# A nanobody against the strands of a PadR domain

The surface this nanobody covers is made of two strands, the loop between them and part of a neighbouring helix. It belongs to a bacterial target, Transcription regulator PadR N-terminal domain-containing protein. All structures and binding outcomes here are computational predictions, and none comes from an assay.

Target sequence: MANYLGEFEIIVLAALVRLGDDAYGVSINDEIESRTGRTSSVGALYTTLSRLSAKGYVRSRLGEATPQRGGRAKKYFEITSEGLASLEQSARVLHGMLGGIAGWPQKAPG

Starting nanobody: QVQLVESGGGVVQPGRSLRLSCAASGFTGPIKDMGWYRQAPGKQRELVASISDTGSYTNYADSVKGRFTISRDNSKNTMYLQMNSLKPEDTAVYYCATDDPDKNDLVGYWGQGTQVTVSS

Modelled complex:
Amino acid sequence: MANYLGEFEIIVLAALVRLGDDAYGVSINDEIESRTGRTSSVGALYTTLSRLSAKGYVRSRLGEATPQRGGRAKKYFEITSEGLASLEQSARVLHGMLGGIAGWPQKAPG
Amino acid sequence: QVQLVESGGGVVQPGRSLRLSCAASGFTGPIKDMGWYRQAPGKQRELVASISDTGSYTNYADSVKGRFTISRDNSKNTMYLQMNSLKPEDTAVYYCATDDPDKNDLVGYWGQGTQVTVSS
């Protein structure tokens, strides 16, 4: 059964796709801000990542320890194949509803 | 109180095998991601292998792929590292690590380490 994605869930999954293997808390928030001008709290991001993980759309892995983090390691997040399929479905639905609106918006994705 | 206790280290000849265990206790909720790190003298601590909370996803450093296998038994809160075809370059202190359950983007807990020495 397909689960619906909320707006912020779509944004987070898209950020994971754009970041590839470099997606962690700070980089995800930076990517979202760079692309959309929106900022979000660390808590809101992690709440969304937790929901996506419970749906099977996101997985995590431990990263390298670095001197810049005092020897502490980052935790990375990656989209799963199920997550990508869900994102693509949501994008198709939004494109279908937003396309052809007279005078706004006229651009196709891509 | 959270504890991670490594065991199974030792001195072995090149080409031999060791199995490390990490017993975790004192967590108030499910243990999320776990991993093995190692640190040789004068080097930075490096990731060896990691495993997701359910065990569905694993990741390995290139230097150990095909030789090391990470696994976990969530009923015992225990993680394992099977180390085959050991090389002198694998000599290090091996550390067990887990997420901080209150911080989603940082490894929060470390064990004390177990020494693995590979020499002829």

In the starting model, the binder's D33, Y37, S50 and V107 surround target L62. Its third binding loop, CDR3, forms backbone hydrogen bonds with target A73 and K75 and reaches the helix at target Y46. Each candidate edits the current lead, the best nanobody so far, and edited positions always belong to the binder.

## CDR1, CDR2 and the target's strands

What happens with G to D at position 35 and L to Y at position 106? G35, in CDR1, grazes target L62, while L106, in CDR3, rests against target R72. The pair is expected to reduce affinity. No reliable binding arrangement emerges, and this candidate alone cannot show which edit is responsible.

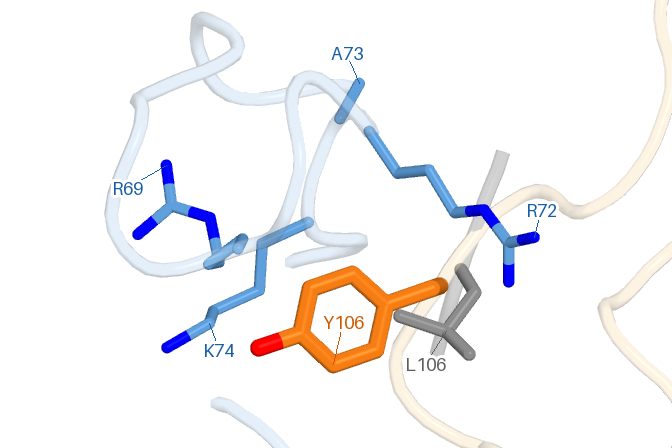
L to Y at position 106 near target R72 and K74, with the old side chain gray, the new one orange and target residues blue. In every panel, a dashed line is a polar contact in that particular model; the text counts only contacts that most of the models share.

Does G to S at position 35, on its own, suit that spot beside target L62? It too is expected to reduce affinity, and the binder's placement becomes uncertain. Glycine has only a hydrogen for a side chain, so even serine may crowd the space.

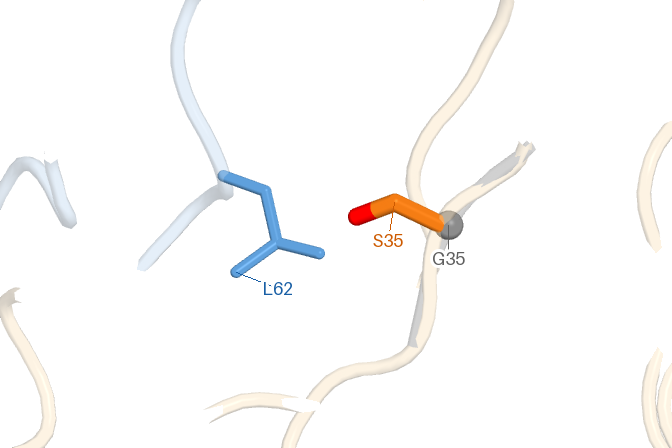
G to S at position 35, laid onto the earlier design's pose beside target L62.

How about D to Y at position 33? This CDR1 aspartate hydrogen-bonds to target S60 and lies against both it and target L62. The edit is expected to reduce affinity, with no dependable model of the complex. A bulky ring probably cannot reproduce the short carboxylate's polar contact.

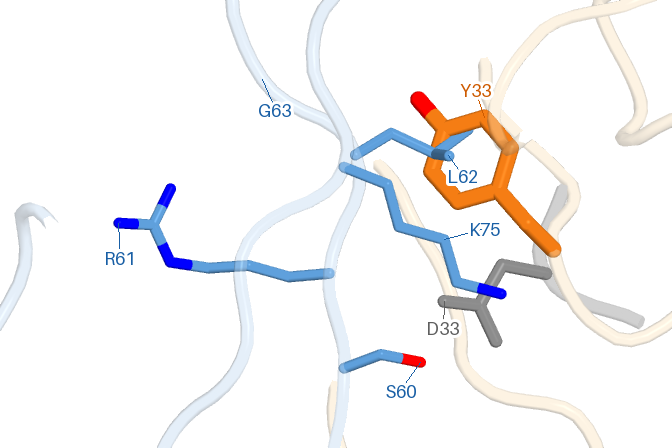
D to Y at position 33, laid onto the earlier design's pose near target S60, L62 and K75.

Does T to S at position 54 matter, where CDR2 makes no lasting contact with the target? Affinity is expected to stay about the same. Serine makes no lasting contact either, so the missing methyl group likely has little to do at the interface. The current lead keeps threonine.

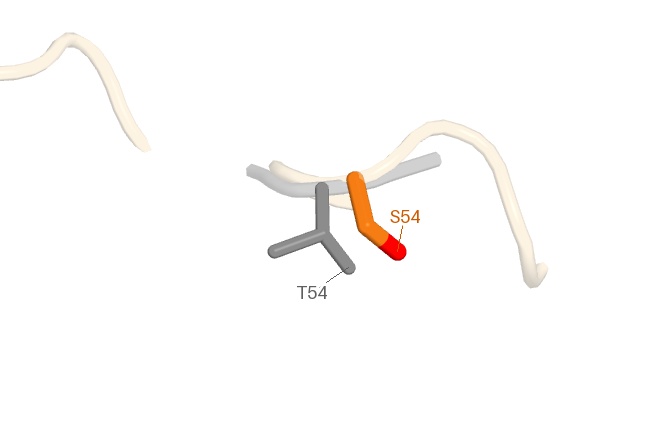
T to S at position 54, with no target residue close enough to draw.

## Around target L62, R72 and K75

What comes of combining A to V at position 97 with K to W at position 103? Both lie in CDR3, where A97 just brushes target L62 and K103 has no consistent partner. Together they are expected to reduce affinity. Added bulk is a possible cause, but there is no trustworthy pose to explain the result.

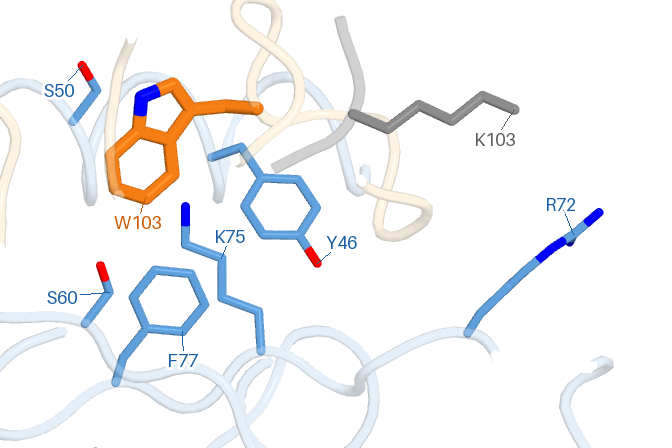
K to W at position 103, with target Y46, R72, K75 and F77.

Can the interface take M to F at position 34 along with D to W at position 99? M34 has only a glancing contact with target L62, whereas D99 lies against target K75 and forms a salt bridge with it. This candidate is expected to reduce affinity and cannot be placed reliably. Tryptophan cannot supply the negative charge, a plausible cost, though the phenylalanine may also contribute.

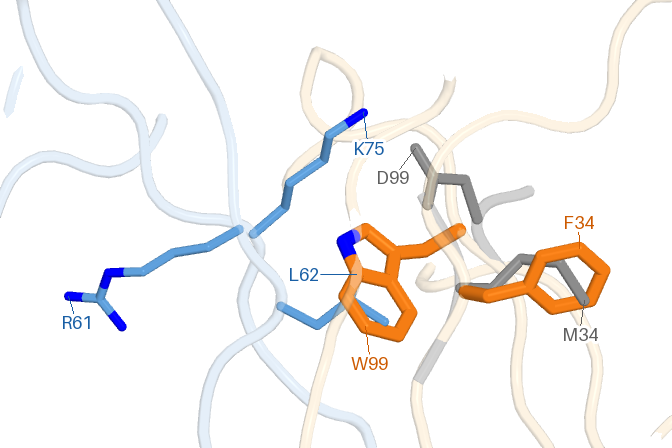
D to W at position 99 and M to F at position 34, laid onto the earlier design's pose near target R61, L62 and K75.

What about D to F at position 33 with K to Y at position 103? D33 supplies the hydrogen bond to target S60, and K103 holds no steady contact. The combination is expected to reduce affinity, leaving the binding geometry unresolved. That fits the earlier result for a ring at position 33, although these two edits are not separated.

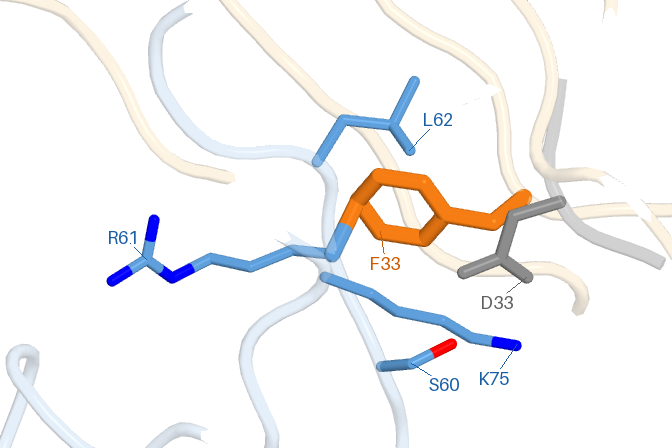
D to F at position 33 among target S60, R61, L62 and K75.

How do N to P at position 104 and L to E at position 106 fare together? N104 leans on target Y46, and L106 on target R72. Little change in affinity is expected, so neither is carried forward. Proline touches target V42 and Y46, and glutamate forms a salt bridge with target R72, while binder L47 loses its packing against target G63. The gains and losses may simply balance.

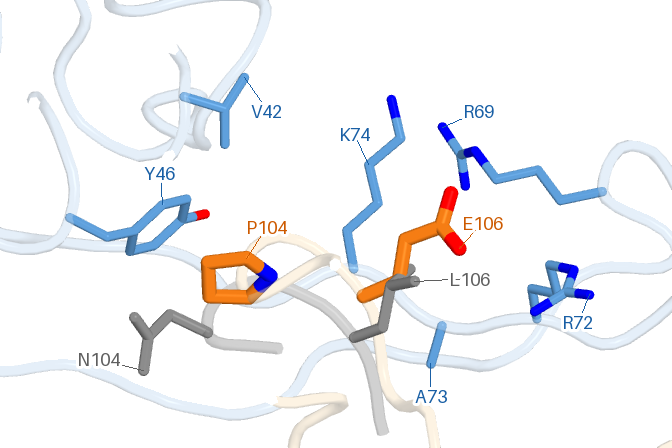
L to E at position 106 and N to P at position 104, with target V42, Y46 and R72.

Is a small polar residue enough beside target S60 and L62, as in D to S at position 33? The swap is expected to reduce affinity, and it yields no convincing complex. Size alone therefore seems not to explain this position, and aspartate's charge or hydrogen-bond geometry probably matters.

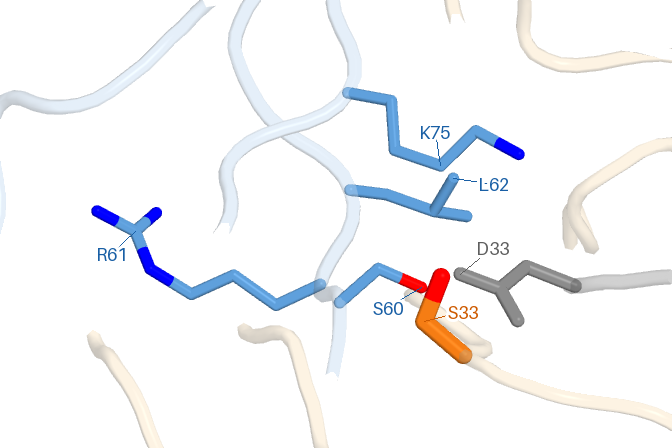
D to S at position 33 near target S60, L62 and K75.

What does L to Y at position 106 do alone, replacing the leucine against target R72? It is expected to leave affinity essentially unchanged, and leucine stays. Tyrosine contacts target R72 and K74, binder N104 gains a backbone hydrogen bond to target Y46, and binder L47 stops packing against target G63. This tolerance suggests that aspartate at position 35 is the problem in the first candidate.

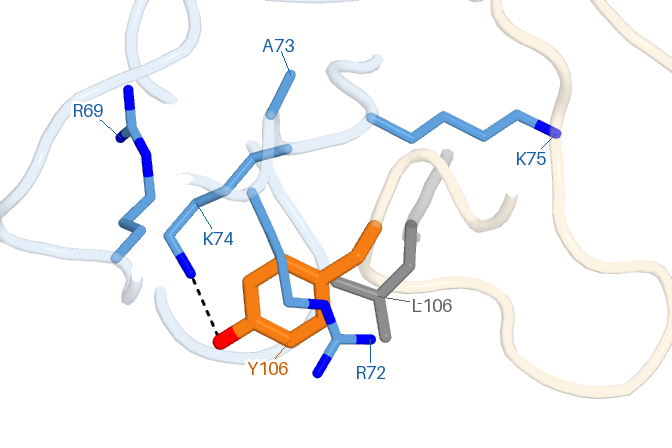
L to Y at position 106 alongside target R72, A73 and K74.

Is there room for V to L at position 107? Valine nestles against target L62 and A73, and its backbone hydrogen-bonds to that of A73. Although conservative, the edit is expected to reduce affinity, and the pose becomes unreliable. Valine is compact and favors an extended backbone, so a longer side chain may disturb both the packing and the pairing.

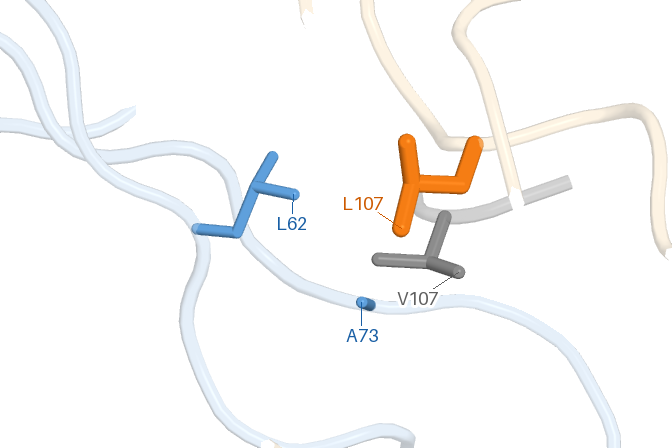
V to L at position 107 beside target L62 and A73.

What follows from D to E at position 99, which lengthens the acid paired with target K75? This edit is expected to enhance affinity, and the candidate becomes the current lead. Glutamate keeps the packing and the salt bridge. Binder D33 now also lies against target K75, and binder S50 hydrogen-bonds to the backbone of target L62, though binder L47 loses its packing with target G63. The extra methylene may preserve the charge pair while letting its neighbours settle.

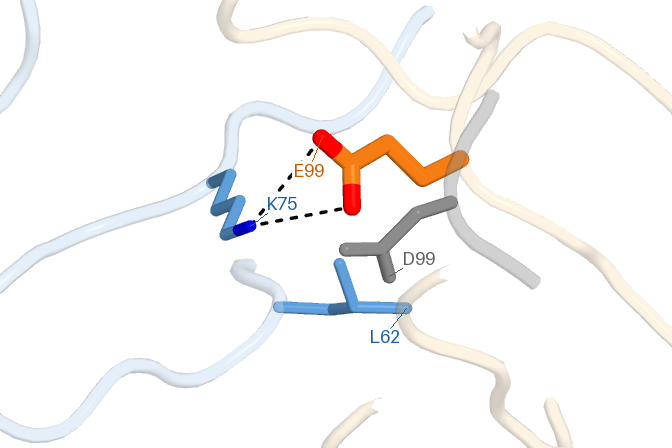
D to E at position 99, with target L62 and K75.

## The strand from target S60 to G63

Could a hydrophobic side chain serve, through D to V at position 33? In the current lead, D33 hydrogen-bonds to target S60, touches target L62 and K75, and forms a salt bridge with that lysine. Valine is expected to reduce affinity. It sits against target R61 and L62, and binder Y37 and L47 gain packing with target L62 and G63 respectively. Apparently none of this replaces the lost polar bonds.

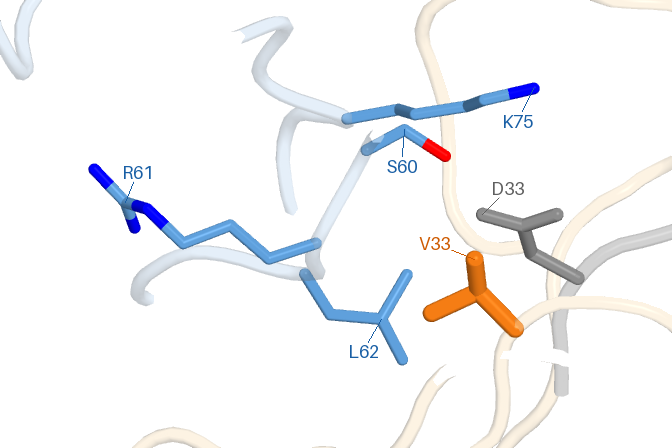
D to V at position 33 among target S60, R61, L62 and K75.

What about N to W at position 59, where the CDR2 asparagine rests on target R61? The candidate is expected to reduce affinity and has no well-defined pose. Tryptophan can stack on arginine, but here the ring may be too large to fit.

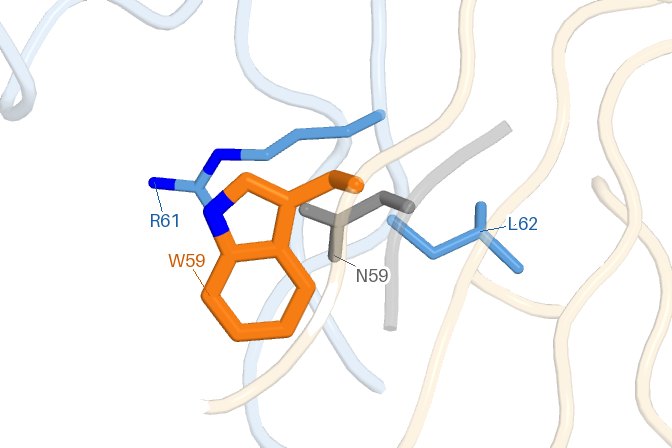
N to W at position 59 near target R61 and L62.

Does a single methyl group fit where glycine skims target L62, with G to A at position 35? Even this is expected to reduce affinity, again without a reliable complex. Taken with serine, it suggests that the position needs either empty space or glycine's backbone freedom.

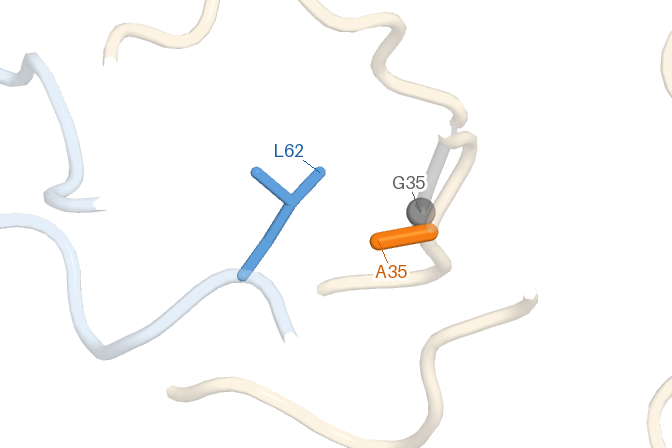
G to A at position 35 beside target L62.

Would a ring suit valine's place against target L62 and A73, as in V to F at position 107? This edit is expected to reduce affinity sharply, and no credible pose remains. As with leucine, the likely trouble is too much side chain for a snug site.

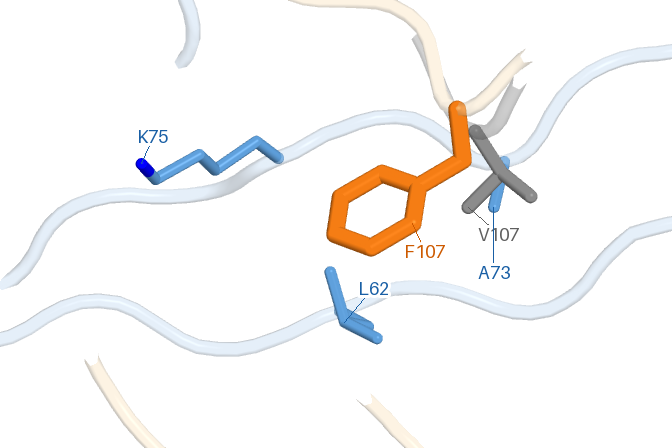
V to F at position 107, with target L62, A73 and K75.

## The helix at target Y46 and the adjoining strands

What is the effect of S to R at position 56 with N to P at position 104? S56, in CDR2, has no regular partner, and N104 lies against target Y46. The pair is expected to enhance affinity, and both edits join the current lead. Arginine only just reaches target G56, proline keeps the Y46 contact, and binder Q44 parts from target P67. These contacts do not explain the gain. Proline might stiffen CDR3, but its earlier pairing shows no predicted benefit, and neither edit can take the credit alone.

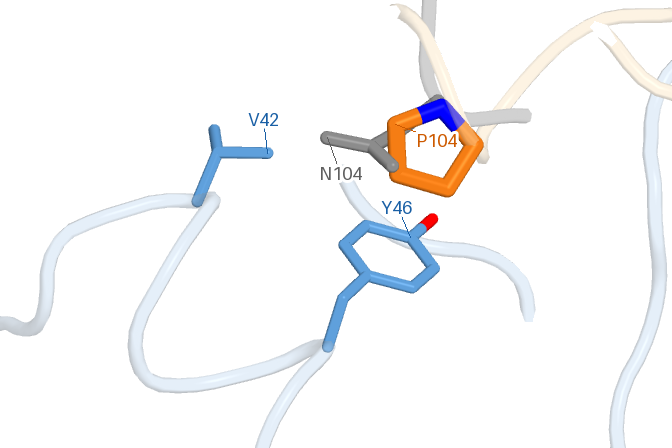
N to P at position 104 near target V42 and Y46.

What happens on removing a side chain, with D to G at position 105? D105 touches and hydrogen-bonds to target Y46, while its backbone pairs with that of target K75. The edit is expected to enhance affinity greatly and is carried forward. Glycine keeps only the backbone bond. Elsewhere, binder R45 meets target A65 and binder Y37 leaves target A73. The contacts alone do not account for so large a gain, but glycine may relieve backbone strain after the proline or avoid partly burying a charge.

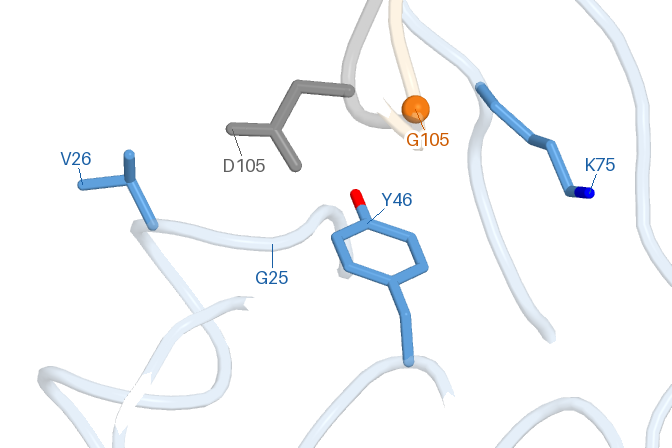
D to G at position 105, with target G25, V26, Y46 and K75.

How does the current lead respond to G to Y at position 35 plus V to W at position 107? G35 lightly touches target L62, and V107 fits against target L62 and A73. The two rings are expected to reduce affinity severely, with no dependable placement. Crowding is the likely cause, consistent with every other enlargement at these positions.

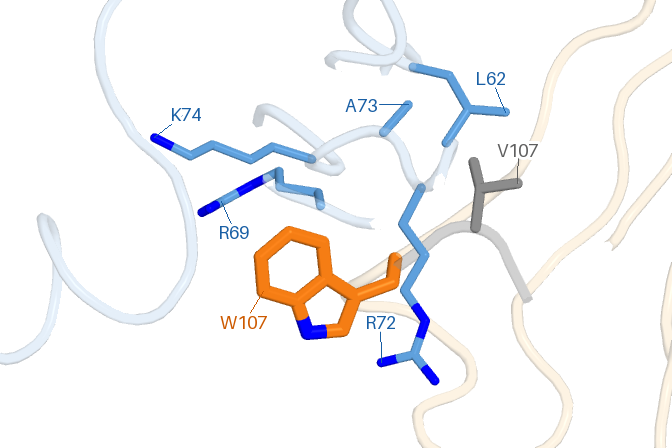
V to W at position 107 near target L62, R72 and A73.

## The interface as a whole

The best design carries four edits: S to R at position 56, D to E at position 99, N to P at position 104 and D to G at position 105. Together they are expected to enhance affinity greatly over the start, and the interface is modelled with confidence.

Final nanobody: QVQLVESGGGVVQPGRSLRLSCAASGFTGPIKDMGWYRQAPGKQRELVASISDTGRYTNYADSVKGRFTISRDNSKNTMYLQMNSLKPEDTAVYYCATEDPDKPGLVGYWGQGTQVTVSS

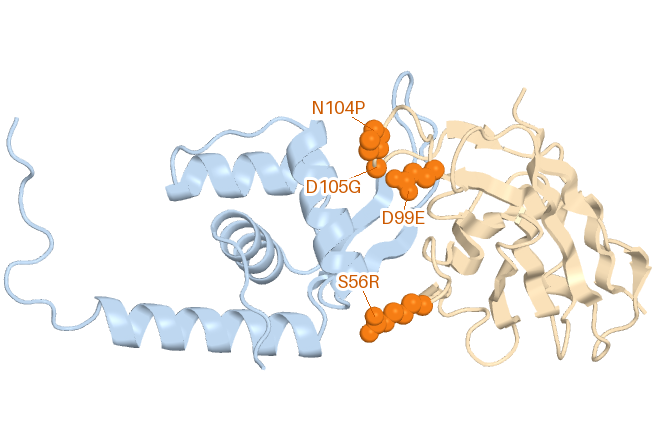
The whole final complex, with the target pale blue, the binder pale orange and side chains that differ from the start as orange spheres.

The predictions favor a close fit around target L62, with glycine at binder position 35 and valine at 107. They also favor two acids: aspartate at 33, bonding to target S60 and K75, and glutamate at 99, pairing with the same lysine. The backbones of binder residues 105 and 107 hold CDR3 against target K75 and A73, and glycine is preferred at 105, at least alongside binder P104 and R56. Position 106, facing target R72, appears more forgiving.

The edits to avoid, by these predictions, are larger side chains at binder positions 35 and 107, tryptophan at 59, and loss of the acid at 33 or, less certainly, at 99. This surface appears to want well-placed negative charge and compact residues that let the two backbones meet.